# Reading mutations in a minibinder against EngB

The target, the probable GTP-binding protein EngB from Bacillota: MRFDNGVFELAAGRSGQLPAGDLPEIVFSGKSNVGKSSLINKLLNRKNLARVSATPGKTATINFYRLDQARLVDLPGYGYAKVSLAEKKRWAELVEGYFQQERNLALVVQLVDMRHPPTKDDLHMIEFLCDGGFPFLVALTKSDKLNQTERRQRLAALEEAFSDYEGLRLIPFSSVTGEGVEELREILSSVAEEPEELG

The starting binder, 85 residues long: GEIQRLVNEFKSILDNAKSPEELLRKLQGLEPKVEAALARQKEALAAETSGRRRKAIRKAIRQLLYLLFVTQLVIVSQEEEIAAR

Predicted complex (target, then binder):
Amino acid sequence: MRFDNGVFELAAGRSGQLPAGDLPEIVFSGKSNVGKSSLINKLLNRKNLARVSATPGKTATINFYRLDQARLVDLPGYGYAKVSLAEKKRWAELVEGYFQQERNLALVVQLVDMRHPPTKDDLHMIEFLCDGGFPFLVALTKSDKLNQTERRQRLAALEEAFSDYEGLRLIPFSSVTGEGVEELREILSSVAEEPEELG
Amino acid sequence: GEIQRLVNEFKSILDNAKSPEELLRKLQGLEPKVEAALARQKEALAAETSGRRRKAIRKAIRQLLYLLFVTQLVIVSQEEEIAAR
């Protein structure tokens, strides 16, 4: 699958604005500021596609990027501190509505900042993905911020922390160095090109 | 049915809660109801042999998992906000 021809498709602020789920969707999830926009831009070989299309204002959105065979779905980051009650309610409606619709969820890319232990929300998301039987992997972002010894130690600690999740892929990633980019592109192409099982 | 009633309760909590503390309290009340419904669906799946009925049960499980997930994320967000005061 080509990644360099990806385009912004739309931003949804409410679940009623979501596009039809007729393409394989690769979903990106993570805490706010984990580097999700940078990861998406790096995968698409773009500088500011995700950030420009994701209006920075007060409103969280689900952003859709169209590739030839799939959509990249950028969920709004969780763990917002000090947002209004109204914004939390809107965020909750939007995210719950996304998962309640009939969608072709081909893969979830769960982002975790490699520099720190997973947050409570990160663990909650991973447990949800595992319990729900969703295909997912963990991208360990900001790997360039660690020296080689620290990276080895952190990766070993994360592998031990997730040892109960047999077969879970942990992929160190850096939008700065390009670590993990090609591995992620190969996985994304693989899941986008496989036929959806008819139910 | 039960799933639609739980989804409607979730929406009602979102529509009617007037404060972060009320939102947290009401979602904490909802969470165990969703967990219990999920447990019942998992038991039903383990006992079911009809492919058609198994598919319906798996759909119900996914719906409850989504509802539980969003409920729990909002709960954690509210707990952290209140603790930071």

The site spans two helical stretches of EngB, roughly L85 to Q100 and K120 to G132, and nearby loops. It mixes aromatic residues such as W91 and F128 with charged ones such as K88, K89 and D131. All structures and outcomes here are computed predictions, not measurements.

Each design mutates the parent sequence, meaning the best binder so far. Mutations carry forward only when the modelled interface improves.

## 1. Q63E/A84S

What follows from Q63E/A84S, both on binder helix 3?

Result: The modelled interface is essentially unchanged. Binder Q63 rests against target Q100 and makes a backbone hydrogen bond with it, whereas E63 only grazes it. Binder K59 also loses its salt bridge to target E102, while S84 just reaches target K82. Neither lost bond appears essential.

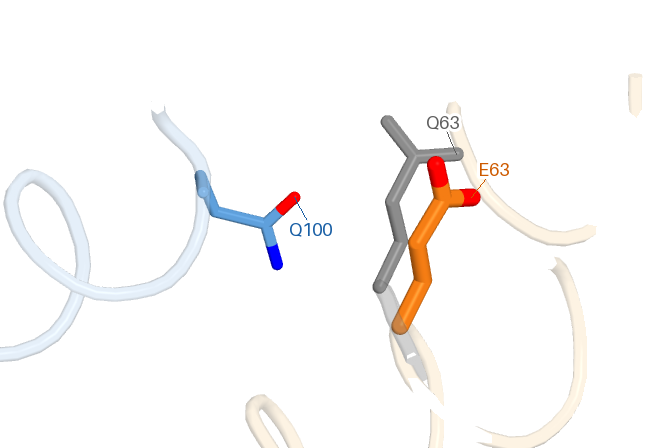
Q63E beside target Q100, with the old side chain gray, the new one orange and the target blue. The close-ups each come from a single predicted structure, whose polar contacts are dashed; the text follows the consensus of the predictions, so the two can differ.

## 2. F69Y/V70I

How do two slightly larger helix 3 side chains, F69Y/V70I, fare?

Result: The modelled interface holds level. Y69 adds target H124 to its neighbours M125 and F128, and I70 adds target W91. Binder E80 gains a salt bridge to target K120, but packing against K120 and D121 is lost, so the changes may cancel.

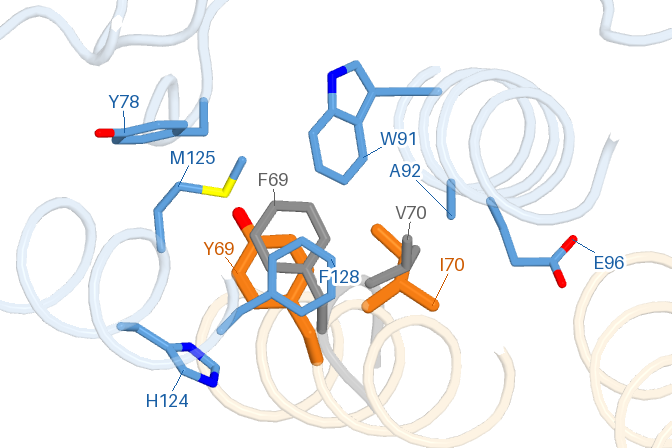
F69Y/V70I among target W91, A92, H124, M125 and F128.

## 3. L73G

What happens when L73G removes a side chain from helix 3?

Result: The modelled interface deteriorates. L73 nestles against target Y78, W91 and D121; with glycine, the binder cannot be placed reliably. Lost hydrophobic packing and glycine's poor helix propensity are both plausible causes.

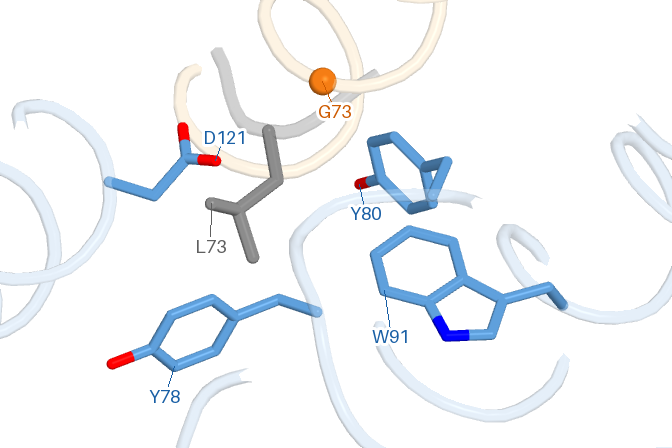
L73G with target Y78, Y80, W91 and D121.

## 4. K18R

Does K18R, exchanging positive residues in a binder loop, matter?

Result: Little changes in the modelled interface. K18 merely brushes target L85, and R18 finds no lasting partner, suggesting a peripheral position.

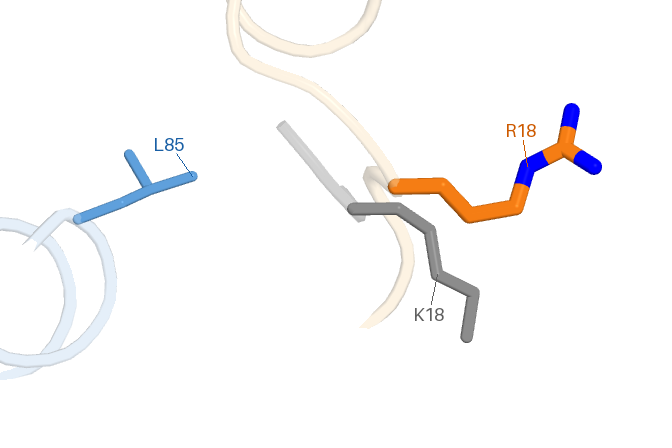
K18R near target L85.

## 5. F69Y

What does F69Y do alone?

Result: The modelled interface stays about level. Tyrosine again reaches target H124, while binder L73 and V76 lose their contacts with target D121 and K120, respectively. The hydroxyl seems to redistribute packing without net benefit.

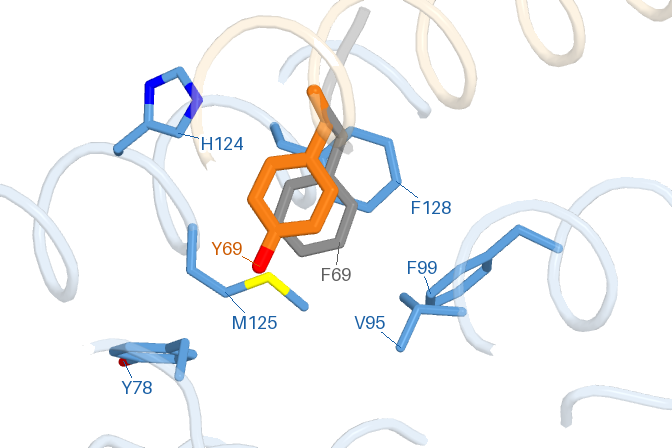
F69Y among target Y78, H124, M125 and F128.

## 6. E81I

What if E81I replaces a charge near the end of helix 3 with a branched hydrocarbon?

Result: The modelled interface improves greatly, and E81I joins the parent sequence. Binder E81 forms a salt bridge with target K88, whereas I81 only skims target A81.

The binder shifts, however. Its K11 and D15 form salt bridges with target E93 and K89, and its Y66 hydrogen-bonds to the backbone of target A92, while binder F10 and L14 give up some contacts. The gain probably comes from this repositioning more than from isoleucine's own contact.

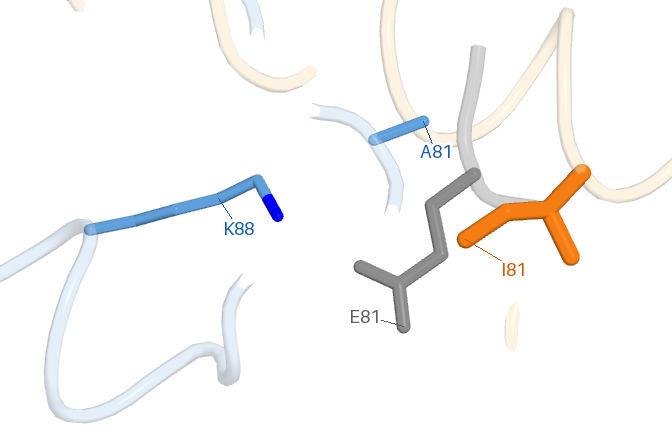
E81I with target A81 and K88.

## 7. V70L

How does the longer side chain of V70L suit helix 3?

Result: The modelled interface deteriorates. V70 sits against target A92, and leucine also reaches W91. Meanwhile binder K11 loses its salt bridge to target E93, and binder F69 parts from target F128. The extra reach may disturb the fit elsewhere.

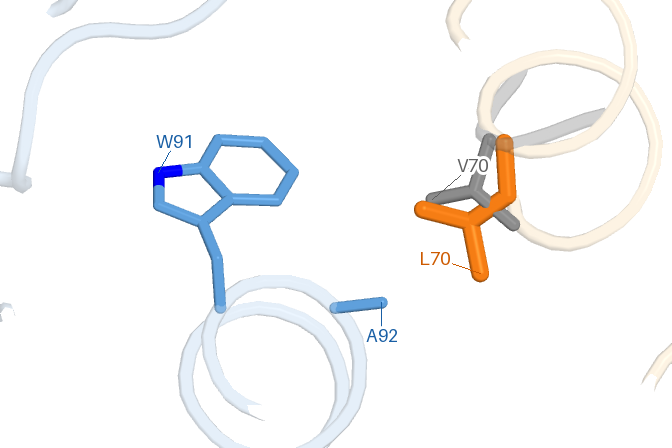
V70L beside target W91 and A92.

## 8. L65Q

What comes of L65Q, which puts an amide earlier in helix 3?

Result: The modelled interface deteriorates sharply. Like leucine, glutamine contacts target F128 and D131, and it even adds a hydrogen bond to the D131 backbone. The contacts alone do not explain the drop, though burying a polar group beside an aromatic ring may be costly.

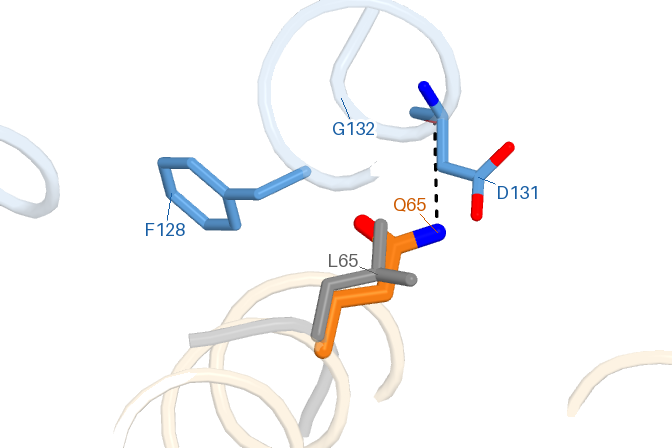
L65Q with target F128, D131 and G132.

## 9. I81V

Does trimming one carbon with I81V make a difference?

Result: The modelled interface deteriorates. Isoleucine's light touch on target A81 disappears, and valine makes no stable contact. So small a change hardly accounts for the outcome.

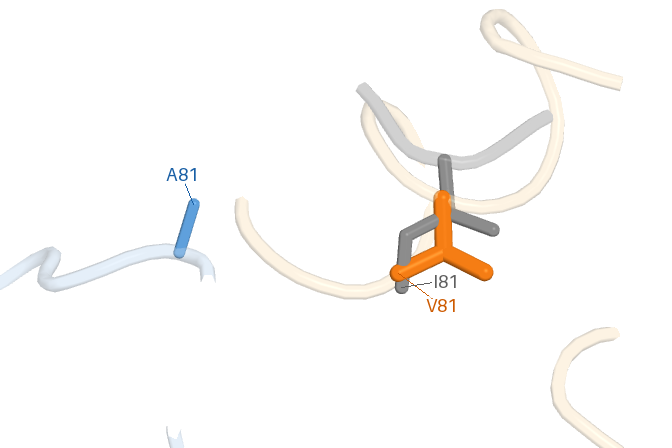
I81V near target A81.

## 10. V76L

What does V76L do, late in helix 3?

Result: The modelled interface deteriorates severely. V76 lies against target K120 and D121, but the leucine design has no dependable binding position. Space there may be too limited for a longer side chain.

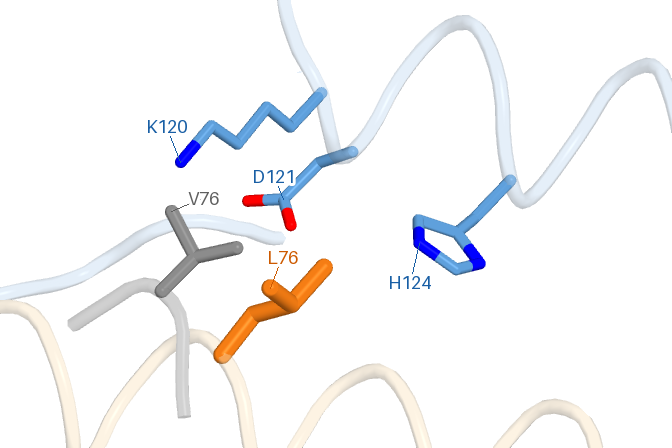
V76L with target K120, D121 and H124.

## 11. F69W/I81L

How does F69W/I81L, a larger ring plus a relocated branch, turn out?

Result: There is a steep deterioration in the modelled interface. W69 keeps target W91, H124, M125 and F128 and adds V95, while L81 still grazes target A81. Binder K11 loses its salt bridge to target E93. Either mutation could be responsible.

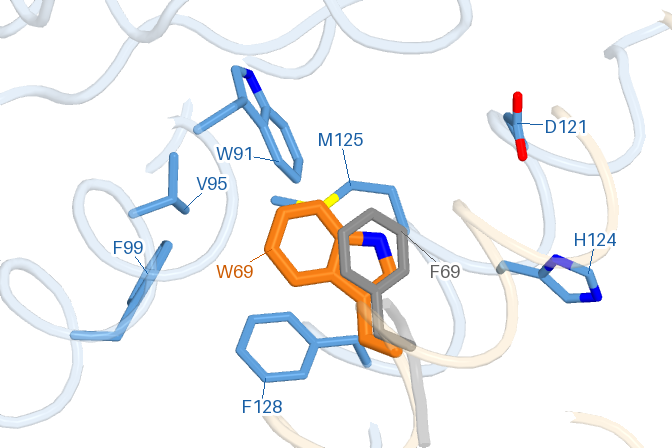
F69W among target W91, V95, H124, M125 and F128.

## 12. L65I/F69Y

What happens when L65I/F69Y changes two neighbours of target F128?

Result: The modelled interface deteriorates greatly. Both parent residues touch that ring, but the new complex is too uncertain to read. F69Y was neutral in an earlier parent sequence, which casts suspicion on the β-branched I65 without isolating it.

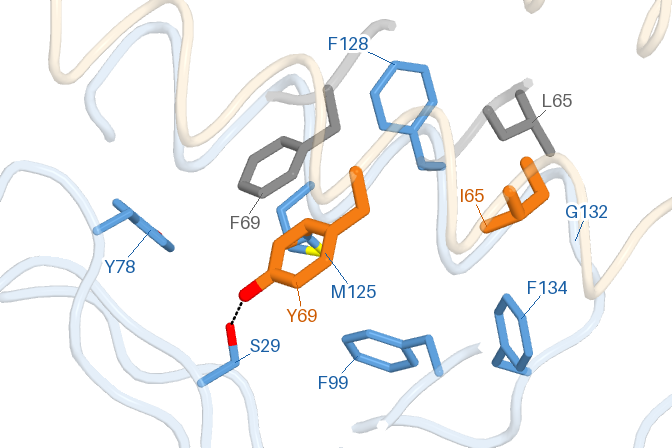
L65I/F69Y with target M125, F128, G132 and F134.

## 13. K11R/L65K

What is the effect of K11R/L65K, on helices 1 and 3?

Result: The modelled interface deteriorates markedly, leaving no trustworthy placement. In the parent sequence, K11 pairs with target E93, and L65 touches target F128 and D131. Lysine could in principle pair with D131, but its charge may suit F128 poorly. R11 may also contribute.

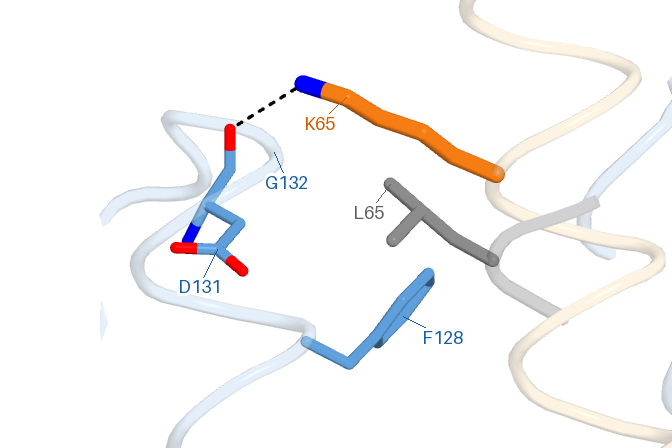
L65K with target F128, D131 and G132.

## 14. E43A/L65A

How do two alanines, E43A/L65A, fare on helices 2 and 3?

Result: The modelled interface improves, and both enter the parent sequence. A65 keeps target F128 but releases D131, which now meets binder I61 and forms a salt bridge with binder K42. Position 43 has no persistent target contact before or after. A smaller residue 65 may make room, or removing E43's charge may free K42; this design cannot separate the two.

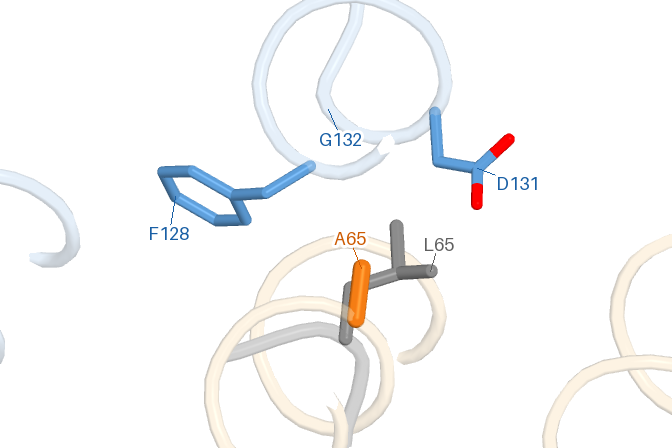
L65A with target F128, D131 and G132.

## 15. D15A/A65L

What if D15A/A65L removes a helix 1 charge and restores the leucine?

Result: The modelled interface deteriorates sharply. The salt bridge from binder D15 to target K89 vanishes. L65 regains target D131, while binder K42 and I61 stop packing against it. Both changes plausibly matter.

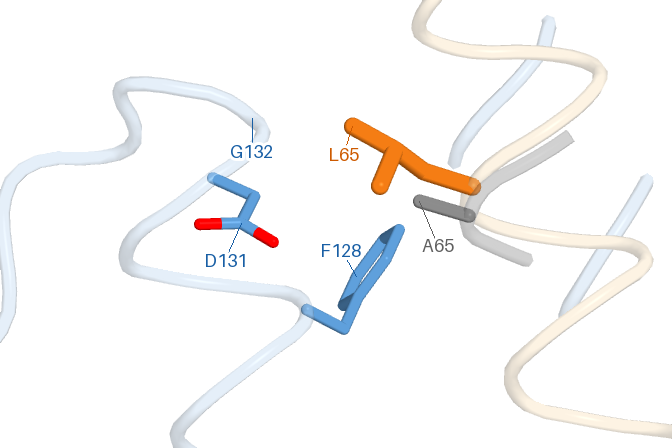
A65L with target F128, D131 and G132.

## 16. Y66F

What does removing a helix 3 hydroxyl with Y66F do?

Result: The modelled interface is about the same, so Y66 stays. Phenylalanine loses the hydrogen bonds to the backbone of target A92 and E96 but still lies against both, along with V95 and F128. The ring appears to matter more than the hydroxyl.

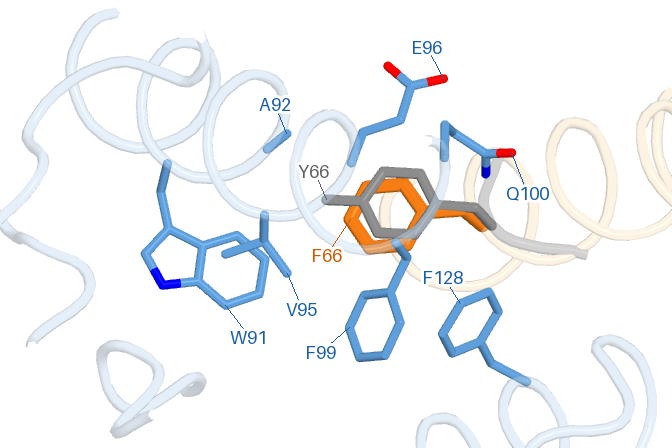
Y66F among target A92, V95, E96 and F128.

## What EngB wants from a binder

The best is design 14, carrying E43A/L65A/E81I, with a confidently predicted interface greatly improved over the start: GEIQRLVNEFKSILDNAKSPEELLRKLQGLEPKVEAALARQKAALAAETSGRRRKAIRKAIRQLAYLLFVTQLVIVSQEEIIAAR

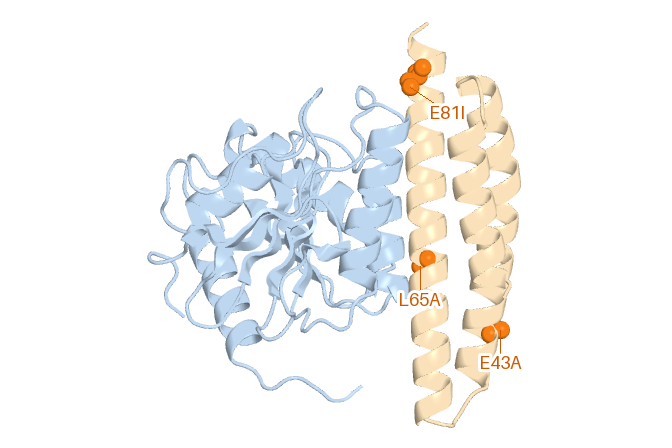
The final complex, with the target pale blue, the binder pale orange and side chains that differ from the start as orange spheres.

The predictions favor a hydrophobic face on binder helix 3: aromatic rings at 66 and 69 against target F128 and its surroundings, leucine at 73 against target Y78 and W91, and compact valines at 70 and 76. They favor a nonpolar residue at binder position 65, best as alanine alongside A43, and isoleucine over glutamate or valine at 81. Around this core, binder D15, K42 and E79 form modelled salt bridges with target K89, D131 and K120, respectively.

In the binder, the predictions disfavor glycine at 73, leucine at 70 or 76, and glutamine at 65. Isoleucine or lysine at 65, tryptophan at 69 and alanine at 15 are suspect, though each appears only with another mutation. An added contact or hydrogen bond is by itself a poor guide to predicted binding; the fit of the whole binder seems to count for more.